# Designing a minibinder for a Bacillales Aha1-like protein

The target is a protein from Bacillales that contains an Activator of Hsp90 ATPase homologue 1/2-like C-terminal domain. Its binding site is a surface of beta strands bordered by helices, and the binder is a helical miniprotein of 66 residues.

Target sequence: MDTRRIVGQTKTVGFQVGIRRTFPISQEKAWEFVASEDGLKLWLGESTKINLQPGQKFCTKMGEGEIRIVKPLQQLRLAWKKEGWDKTSTIQVRIIPKENTKTTISFHQENLSDQNVREEMQQYWERILKQIEEGI

Starting binder: QKMTNLEIAKIRIKEFAKEKRLKLTKEQEEFIIEMVLIETENEDLSKMSVAELIDIMSDIYNFYIQ

Predicted structure:
């Protein structure tokens, strides 16, 4: 990582990662890919059913967290601590409708402990978006 | 001669503000630039169209600022 890129690290919230991709799908379909039971299983891991309600805590084999914001068809925000981590991160998923029946899905994660964890999560979110693309 | 993603984002934020007829504070500009750099870290912004980058800036503005 270029040390001059510290702006994102030092001016806001810890180490951060973001990725976005636009798909030829409706806003409703994009929301389903991330927020349905199967969608949540994809990127949060296997669990008992996760209740998408602010304040609800959840635990999966990958880690534990708490739902903070649910705006159907638009946004999920949650606290999430991966198994083995000391520090809780914040994950935000945005569903952004675009022209011509396309929709952008954006994952953003902040408050990561270090660069190695950040790079791990960057690769992880890339894989999640690839799996979503393959499901289309 | 290749510009950095930061240098490109600094140019595009002014074009974004002009196109959307927005008066951004310095703090707002810095925030939008920071979020752009995070969300596009694996991209070469010199190869991204002006329209696409302005659209990303618009998404950030509408979500966090407006």
């Amino acid at each position: 990582m270029d040390t001059r890129r510290i702006v994102g690290q030092t001016k806001t919230v810890g180490f951060q990662v973001g990725i976005r991709r636009t798909f030829p799908i409706s806003q409703e379909k994009a929301w389903e890919f991330v927020a349905s039971e199967d969608g949540l299983k994809l990127w949060l891991g296997e669990s008992t059913k996760i209740n998408l309600q602010p304040g609800q805590k959840f635990c999966t084999k990958m880690g534990e967290g708490e739902i903070r914001i649910v705006k159907p068809l638009q946004q999920l925000r949650l606290a999430w601590k991966k198994e083995g981590w000391d520090k809780t991160s914040t994950i935000q998923v945005r569903i952004i409708p675009k022209e011509n029946t396309k929709t952008t899905i954006s994952f953003h994660q902040e408050n990561l402990s270090d660069q190695n964890v950040r790079e791990e999560m960057q690769q992880y979110w890339e894989r999640i978006l690839k799996q979503i693309e393959e499901g289309i | 001669q290749k510009m950095t993603n930061l240098e490109i984002a600094k140019i595009r934020i002014k074009e974004f503000a002009k196109e959307k007829r927005l008066k951004l504070t310095k703090e707002q500009e810095e925030f939008i630039i920071e979020m752009v750099l995070i969300e596009t870290e694996n991209e070469d912004l010199s190869k991204m169209s002006v329209a696409e980058l302005i659209d990303i800036m618009s998404d950030i503005y509408n979500f966090y600022i407006q």

All structures here are predicted, and every binding outcome is computed from them rather than measured. Each mutant is made from the working design, the best binder so far, and compared with it. Edited residues always belong to the binder.

## The surroundings of the interface

What happens on changing Thr4 to Ser, at a loop position with no stable target contact?

Result: The edit is predicted to be tolerated, with no gain, and is not kept. Ser4 finds no lasting partner either, so the lost methyl group probably matters little.

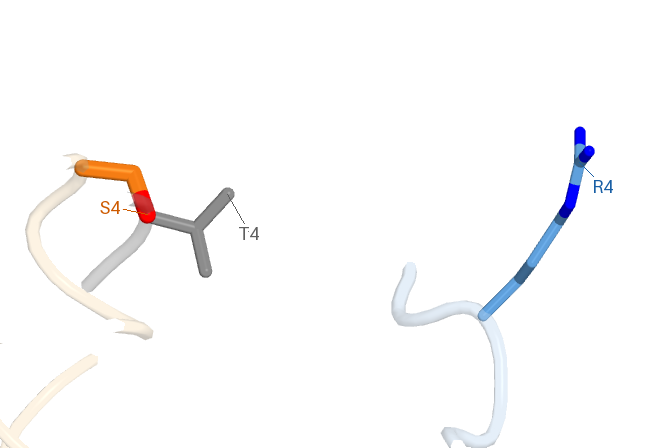
Thr4 to Ser near target Arg4, with the old side chain in gray, the new one in orange and target residues in blue. The close-ups each come from a single predicted structure, whose polar contacts are dashed; the discussion ignores those that don't recur across predictions.

Ala17, in helix 1, does not engage the target. What does Ala17 to Lys do?

Result: Predicted binding is essentially unchanged, and alanine stays. The longer, positive side chain appears too distant to reach the target.

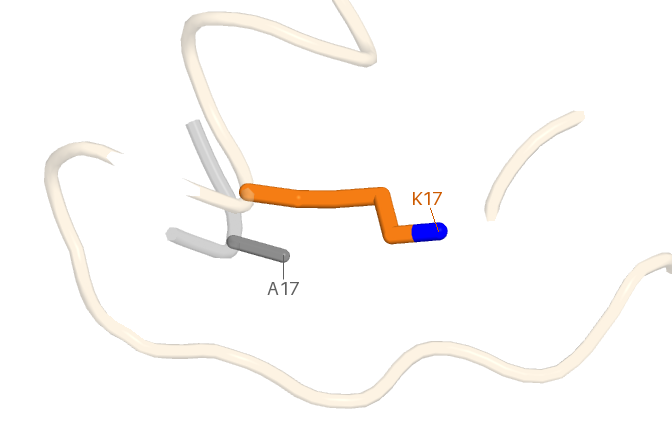
Ala17 to Lys, with no target residue near enough to draw.

How does Ser58 to Ala fare, at a helix 3 position without a regular target partner?

Result: This mutant is predicted to bind about as well and is set aside. Ala58 also stays clear of the target, suggesting that the hydroxyl adds little to binding.

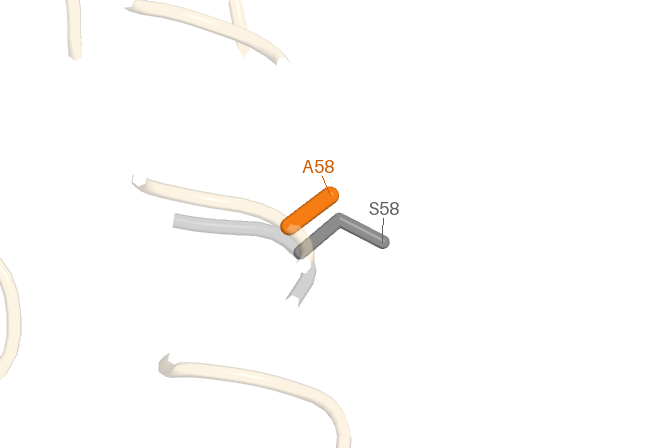
Ser58 to Ala, with no target residue within drawing range.

## The binder's helices and the target's strands

In helix 2, Glu34 grazes target Gln9, Lys11 and Gln16, while Glu39 forms salt bridges with target Arg20 and Arg94. What follows from Glu34 to Asp together with Glu39 to Ser?

Result: The pair is predicted to be damaging and is dropped. The mutant cannot be placed reliably on the target. Serine lacks the charge and reach for those bridges, a plausible cause, though neither edit is tested alone.

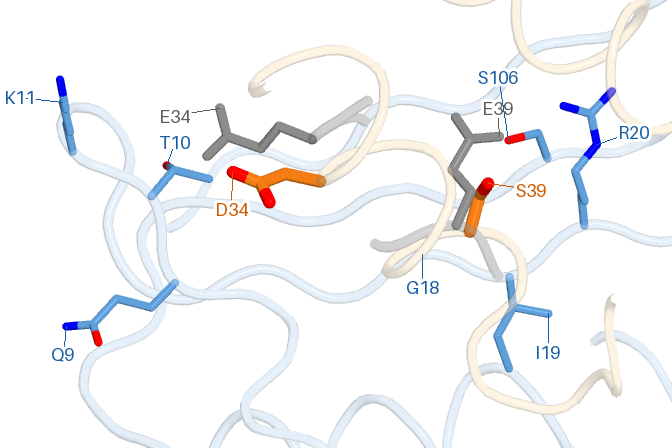
Glu34 to Asp and Glu39 to Ser, with target Gln9, Lys11, Gly18 and Arg20.

Ile38, in helix 2, rests against target Gly8, Gln16 and Val17. What if Ile38 to Ser accompanies Glu34 to Asn, at the position grazing Gln9, Lys11 and Gln16?

Result: The mutant is predicted to bind more weakly and is discarded. Its placement is uncertain. Losing isoleucine's nonpolar bulk may loosen the packing, but Asn34 could also contribute.

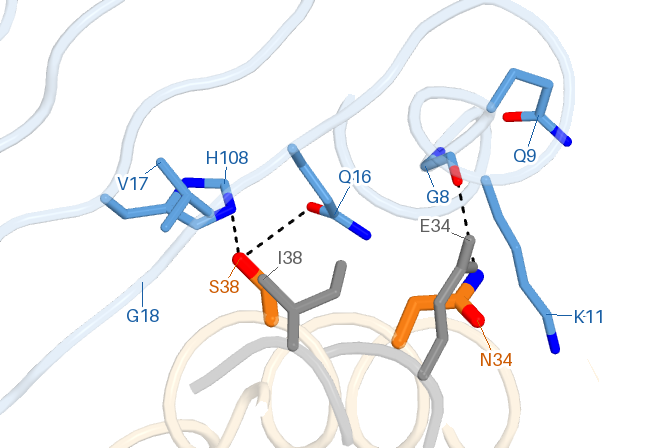
Glu34 to Asn and Ile38 to Ser, with target Gly8, Lys11, Gln16 and Val17.

Ile56, in helix 3, lies against target Arg20. What is the effect of Ile56 to Lys?

Result: The edit is predicted to be damaging, so isoleucine remains. No dependable bound arrangement emerges. Lysine probably trades a useful nonpolar surface for a charge that repels the arginine.

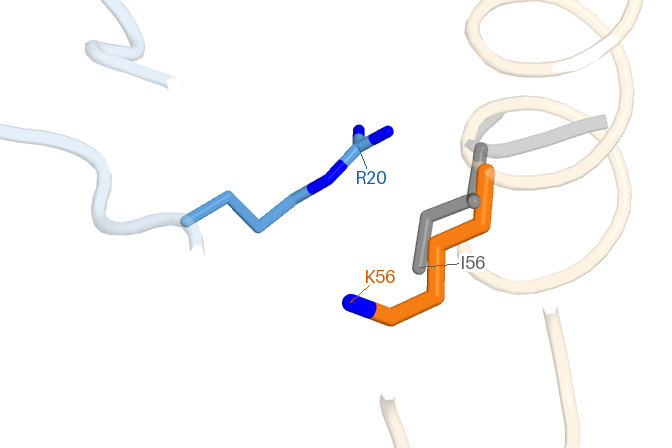
Ile56 to Lys beside target Arg20.

What about Glu34 to Met alone, replacing the acid that brushes target Gln9, Lys11 and Gln16?

Result: This mutant is predicted to bind more tightly and becomes the working design. Met34 only skims Gln16, so contacts do not explain the gain. An uncharged, helix-friendly side chain may simply suit this edge of the interface.

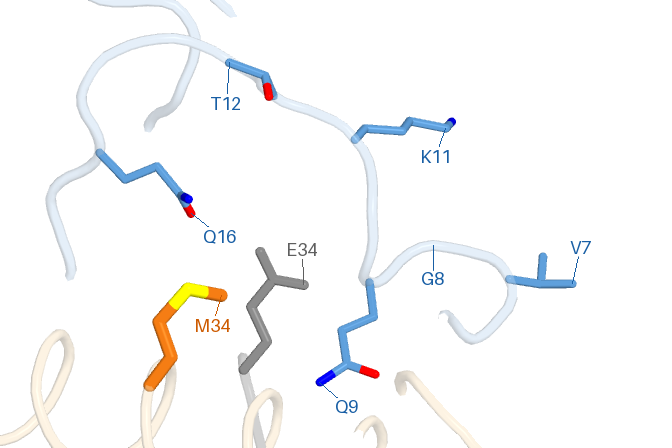
Glu34 to Met, with target Gln9, Lys11 and Gln16.

In this working design, Glu39 forms a salt bridge with target Arg20. How does Glu39 to Gln, similar in shape but neutral, compare?

Result: Weaker binding is predicted, and glutamate stays. The binder shifts, and Gln39 lies against target His108 and hydrogen-bonds to it. In this setting, the charge seems to help hold helix 2 at Arg20.

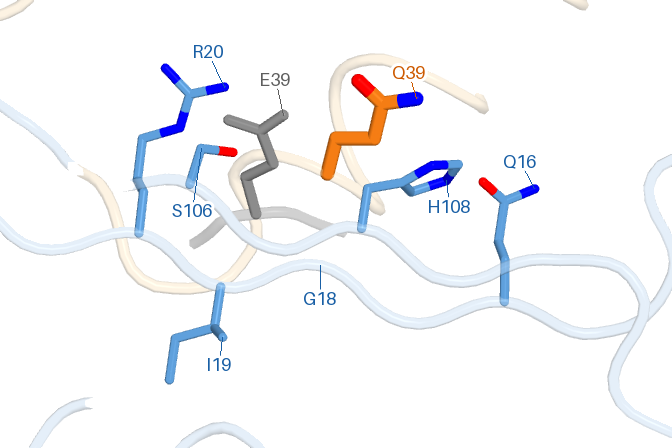
Glu39 to Gln, with target Gly18, Arg20 and His108.

Gln28, earlier in helix 2, has no persistent target contact. What comes of Gln28 to His?

Result: The edit is predicted to be tolerated but is not adopted. The histidine ring gains no stable contact, which probably explains the lack of change.

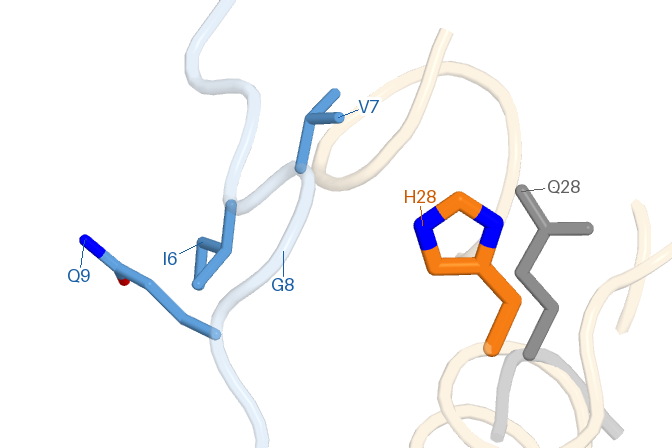
Gln28 to His, with target Ile6, Val7, Gly8 and Gln9.

Glu41, in the loop after helix 2, makes a salt bridge with target Arg118. What does Glu41 to Gln change?

Result: Predicted binding holds level, and the working design keeps glutamate. Gln41 settles against target Gln122 instead. Either the bridge contributes little or the new contact offsets its loss.

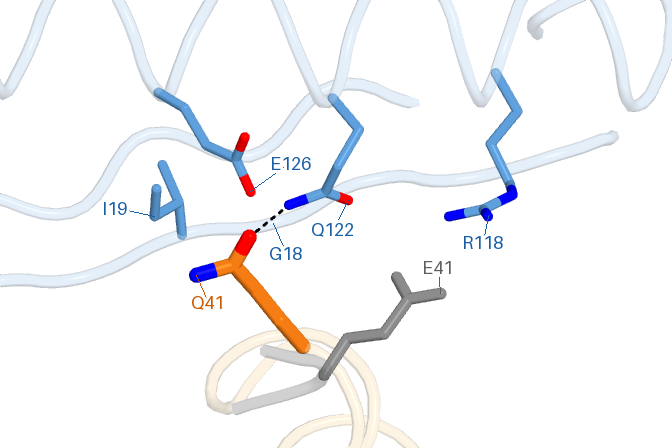
Glu41 to Gln, with target Arg118, Gln122 and Glu126.

## Around target Arg20, Arg94 and Lys98

How does Glu39 to Asn fare, given the glutamate's salt bridge with target Arg20?

Result: It is predicted to be severely damaging and is rejected. The binder has no reliable placement. Asparagine is neutral like glutamine but shorter, so it may sacrifice packing as well as charge.

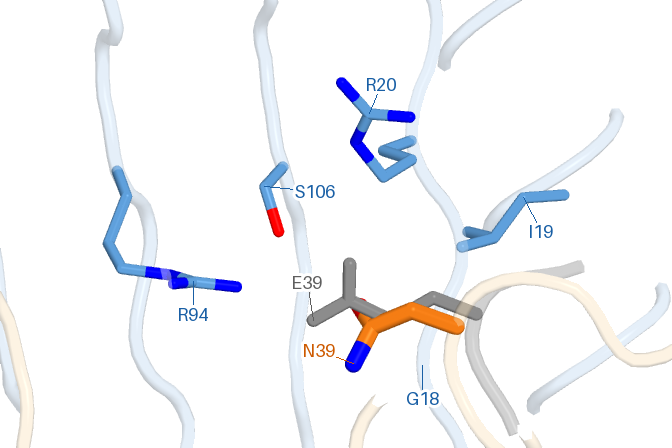
Glu39 to Asn, with target Gly18, Arg20 and Arg94.

Phe63, near the end of helix 3, nestles against target Gln75, Gln92 and Arg94. What happens with Phe63 to Met?

Result: The mutant is predicted to bind far more weakly, so phenylalanine stays. The new contacts cannot be assigned with confidence. A flexible nonpolar chain may be a poor substitute for a flat ring against these long polar side chains.

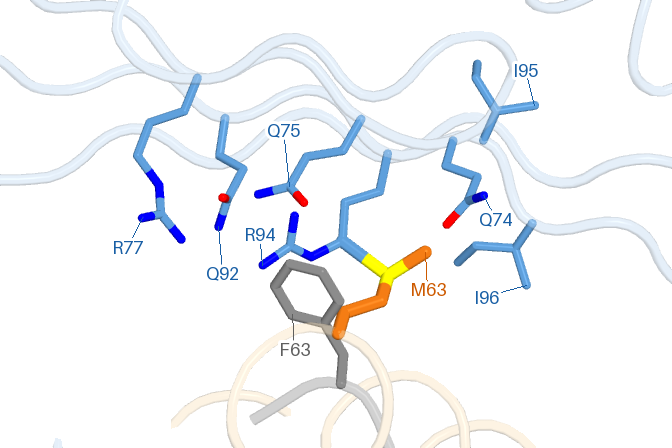
Phe63 to Met, with target Gln75, Gln92 and Arg94.

Asp55, in helix 3, pairs its charge with target Lys98. What follows from Asp55 to Leu?

Result: The edit is predicted to be strongly damaging and is not carried forward. No trustworthy complex emerges. Leucine cannot form the salt bridge and probably leaves nonpolar surface beside an unpartnered charge.

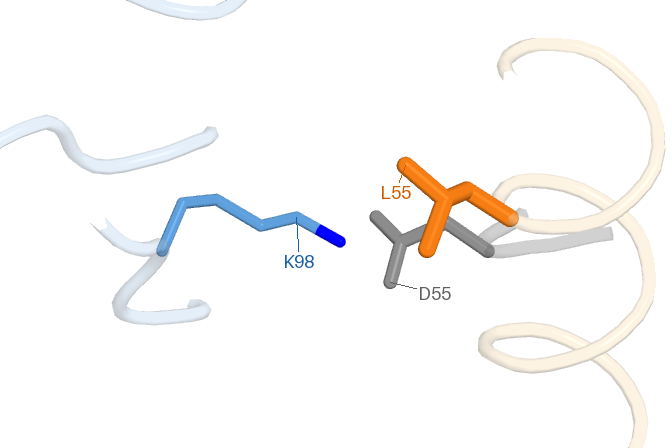
Asp55 to Leu beside target Lys98.

Ile60, also in helix 3, makes no sustained contact with the target. What does Ile60 to Glu do?

Result: The edit is predicted to be advantageous and joins Met34 in the working design. Glu60 forms salt bridges with target Arg20 and Arg94. Binder Phe63 loses contact with target Gln75, and binder Tyr64 loses its hydrogen bond to target Gln92, but the new charge pairing apparently outweighs these losses.

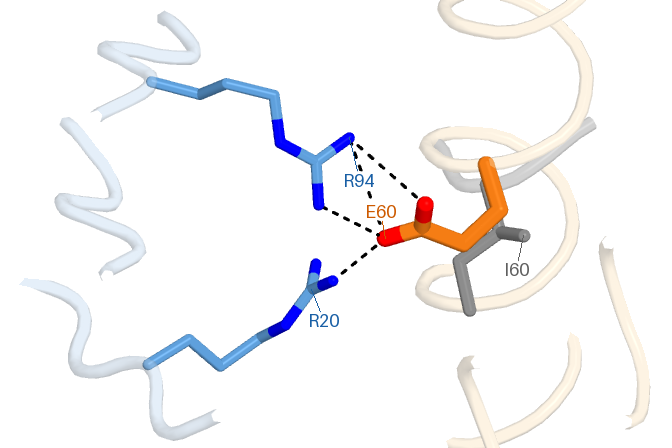
Ile60 to Glu, with target Arg20 and Arg94.

Glu60 now bridges those arginines, and Phe63 leans on target Gln92 and Arg94. What if Glu60 to Trp is combined with Phe63 to Glu?

Result: The pair is predicted to be tolerated, leaving the working design as it is. The binder repositions, with Trp60 against target Arg77, Gln92, His108 and Glu110, and Glu63 forming salt bridges with target Arg68 and Arg77. Binder Phe31 and Met35 reach target Val13, Met35 trades target His108 for Gln16, and Glu39 loses its packing against target Gly18 and Arg20. A different arrangement of ring and acid seems to compensate for the old one.

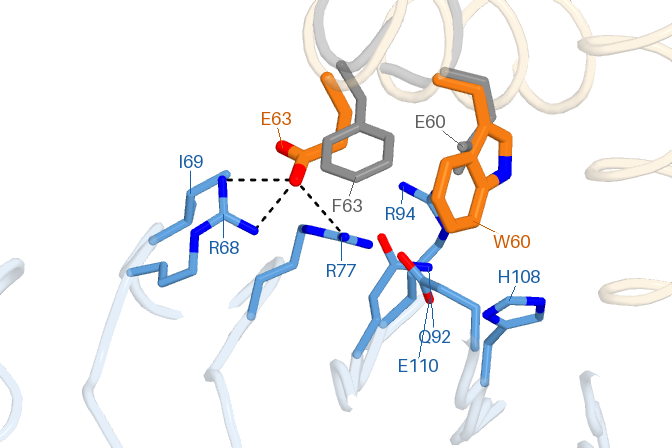
Glu60 to Trp and Phe63 to Glu, with the old binder overlaid on the new pose near target Arg68, Arg77, Gln92 and His108.

## Helix 2, its adjoining loop and helix 3

Ile38 sits against target Gln16 and Val17 in the working design. How does Ile38 to Tyr compare?

Result: Much weaker binding is predicted, and isoleucine is retained. Tyr38 contacts target Val7, Gly8, Thr10 and Gln16 and hydrogen-bonds to the backbone of Gln9. The binder shifts, adding polar contacts from Glu39 to target Arg94 and Ser106, and from Glu41 to target Gln122. These gains do not explain the outcome, though the bulky ring may force a poorer overall fit.

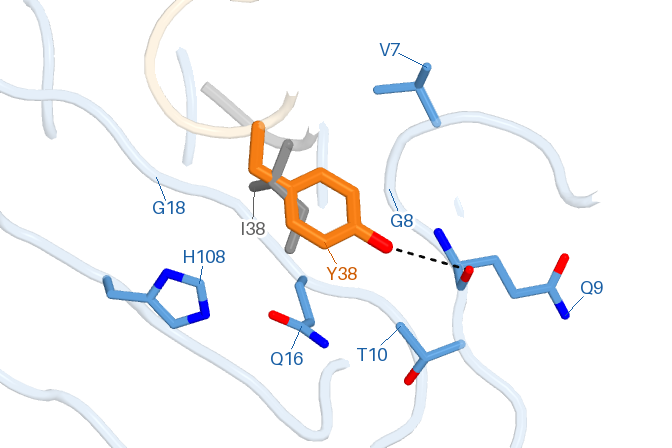
Ile38 to Tyr, with target Val7, Gly8, Gln9, Thr10 and Gln16.

Glu41 pairs with target Arg118, while Phe63 touches target Gln92 and Arg94. What comes of Glu41 to Leu plus Phe63 to Ala?

Result: The combination is predicted to be highly damaging and is dropped. Its bound position is unresolved. The earlier single edits point to the missing ring as the likelier cause, but Leu41 may share the responsibility.

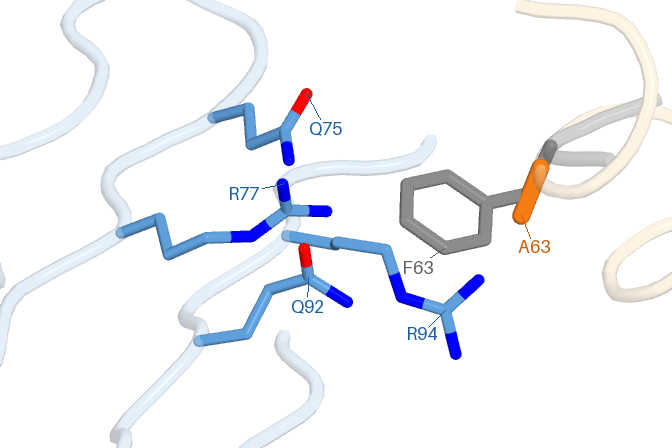
Phe63 to Ala, with the mutant overlaid on the earlier design's pose near target Gln75, Gln92 and Arg94.

Glu39 lies against target Gly18 and Arg20 and forms a salt bridge with the latter, while Asn62, in helix 3, has no regular partner. What happens with Glu39 to Gln plus Asn62 to Lys?

Result: The mutant is predicted to bind more tightly, and both edits are kept. Gln39 preserves the packing without the bridge, and Lys62 makes no lasting target contact. Binder Ile38 now reaches target Gly18, while binder Glu41 and Asn42 hydrogen-bond to target Gln122 and Glu126, respectively. Glu39 to Gln is predicted to be damaging in the earlier design, so Glu60's pairing with Arg20 may have made the charge at 39 dispensable. Neither edit can be credited alone.

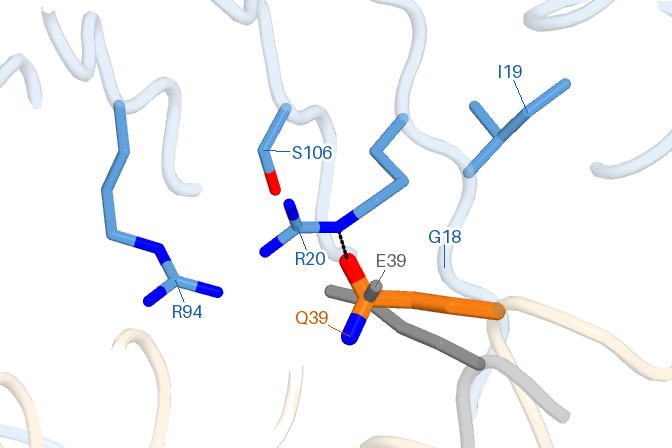
Glu39 to Gln, with target Gly18, Arg20, Arg94 and Ser106.

## The whole interface

The best design carries Glu34 to Met, Glu39 to Gln, Ile60 to Glu and Asn62 to Lys. It is predicted to bind far more tightly than the starting binder, with a confidently modelled interface.

Final binder: QKMTNLEIAKIRIKEFAKEKRLKLTKEQEEFIIMMVLIQTENEDLSKMSVAELIDIMSDEYKFYIQ

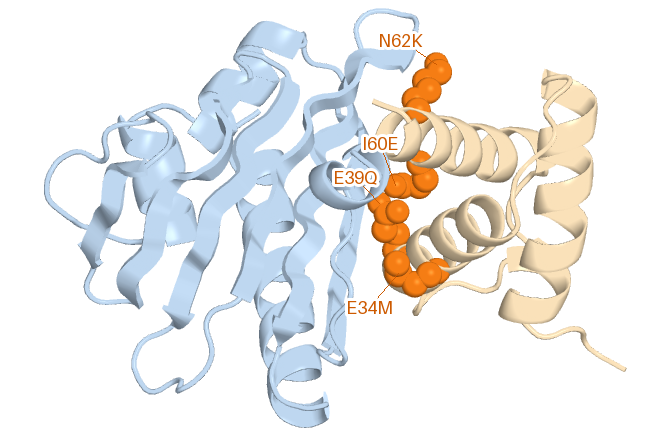
The final complex, with the target in pale blue, the binder in pale orange and side chains that differ from the start as orange spheres.

The predictions favor an acidic face on helix 3 opposite the target's basic strands: binder Asp55 meets Lys98, Asp59 meets Arg20 and Lys98, and Glu60 meets Arg20 and Arg94. Beside these charges, they favor nonpolar Ile56 against target Arg20 and aromatic Phe63 against target Gln75, Gln92 and Arg94. An acid at 63 is tolerated alongside Trp60, in a shifted arrangement.

On helix 2, they favor methionine at 34 and a medium-sized nonpolar residue, isoleucine, at 38. Position 39 suits a long polar side chain: glutamate, or glutamine when Glu60 and Lys62 are present. Binder Met35 rests on target His108, and polar Glu41 and Asn42 reach a target helix, although the roles of Met35, Asn42 and Asp59 are inferred from contacts alone.

The predictions argue against shortening residue 39, placing serine or tyrosine at 38, putting a positive charge at 56, replacing the acid at 55 with a nonpolar residue, or removing the ring at 63 without compensation.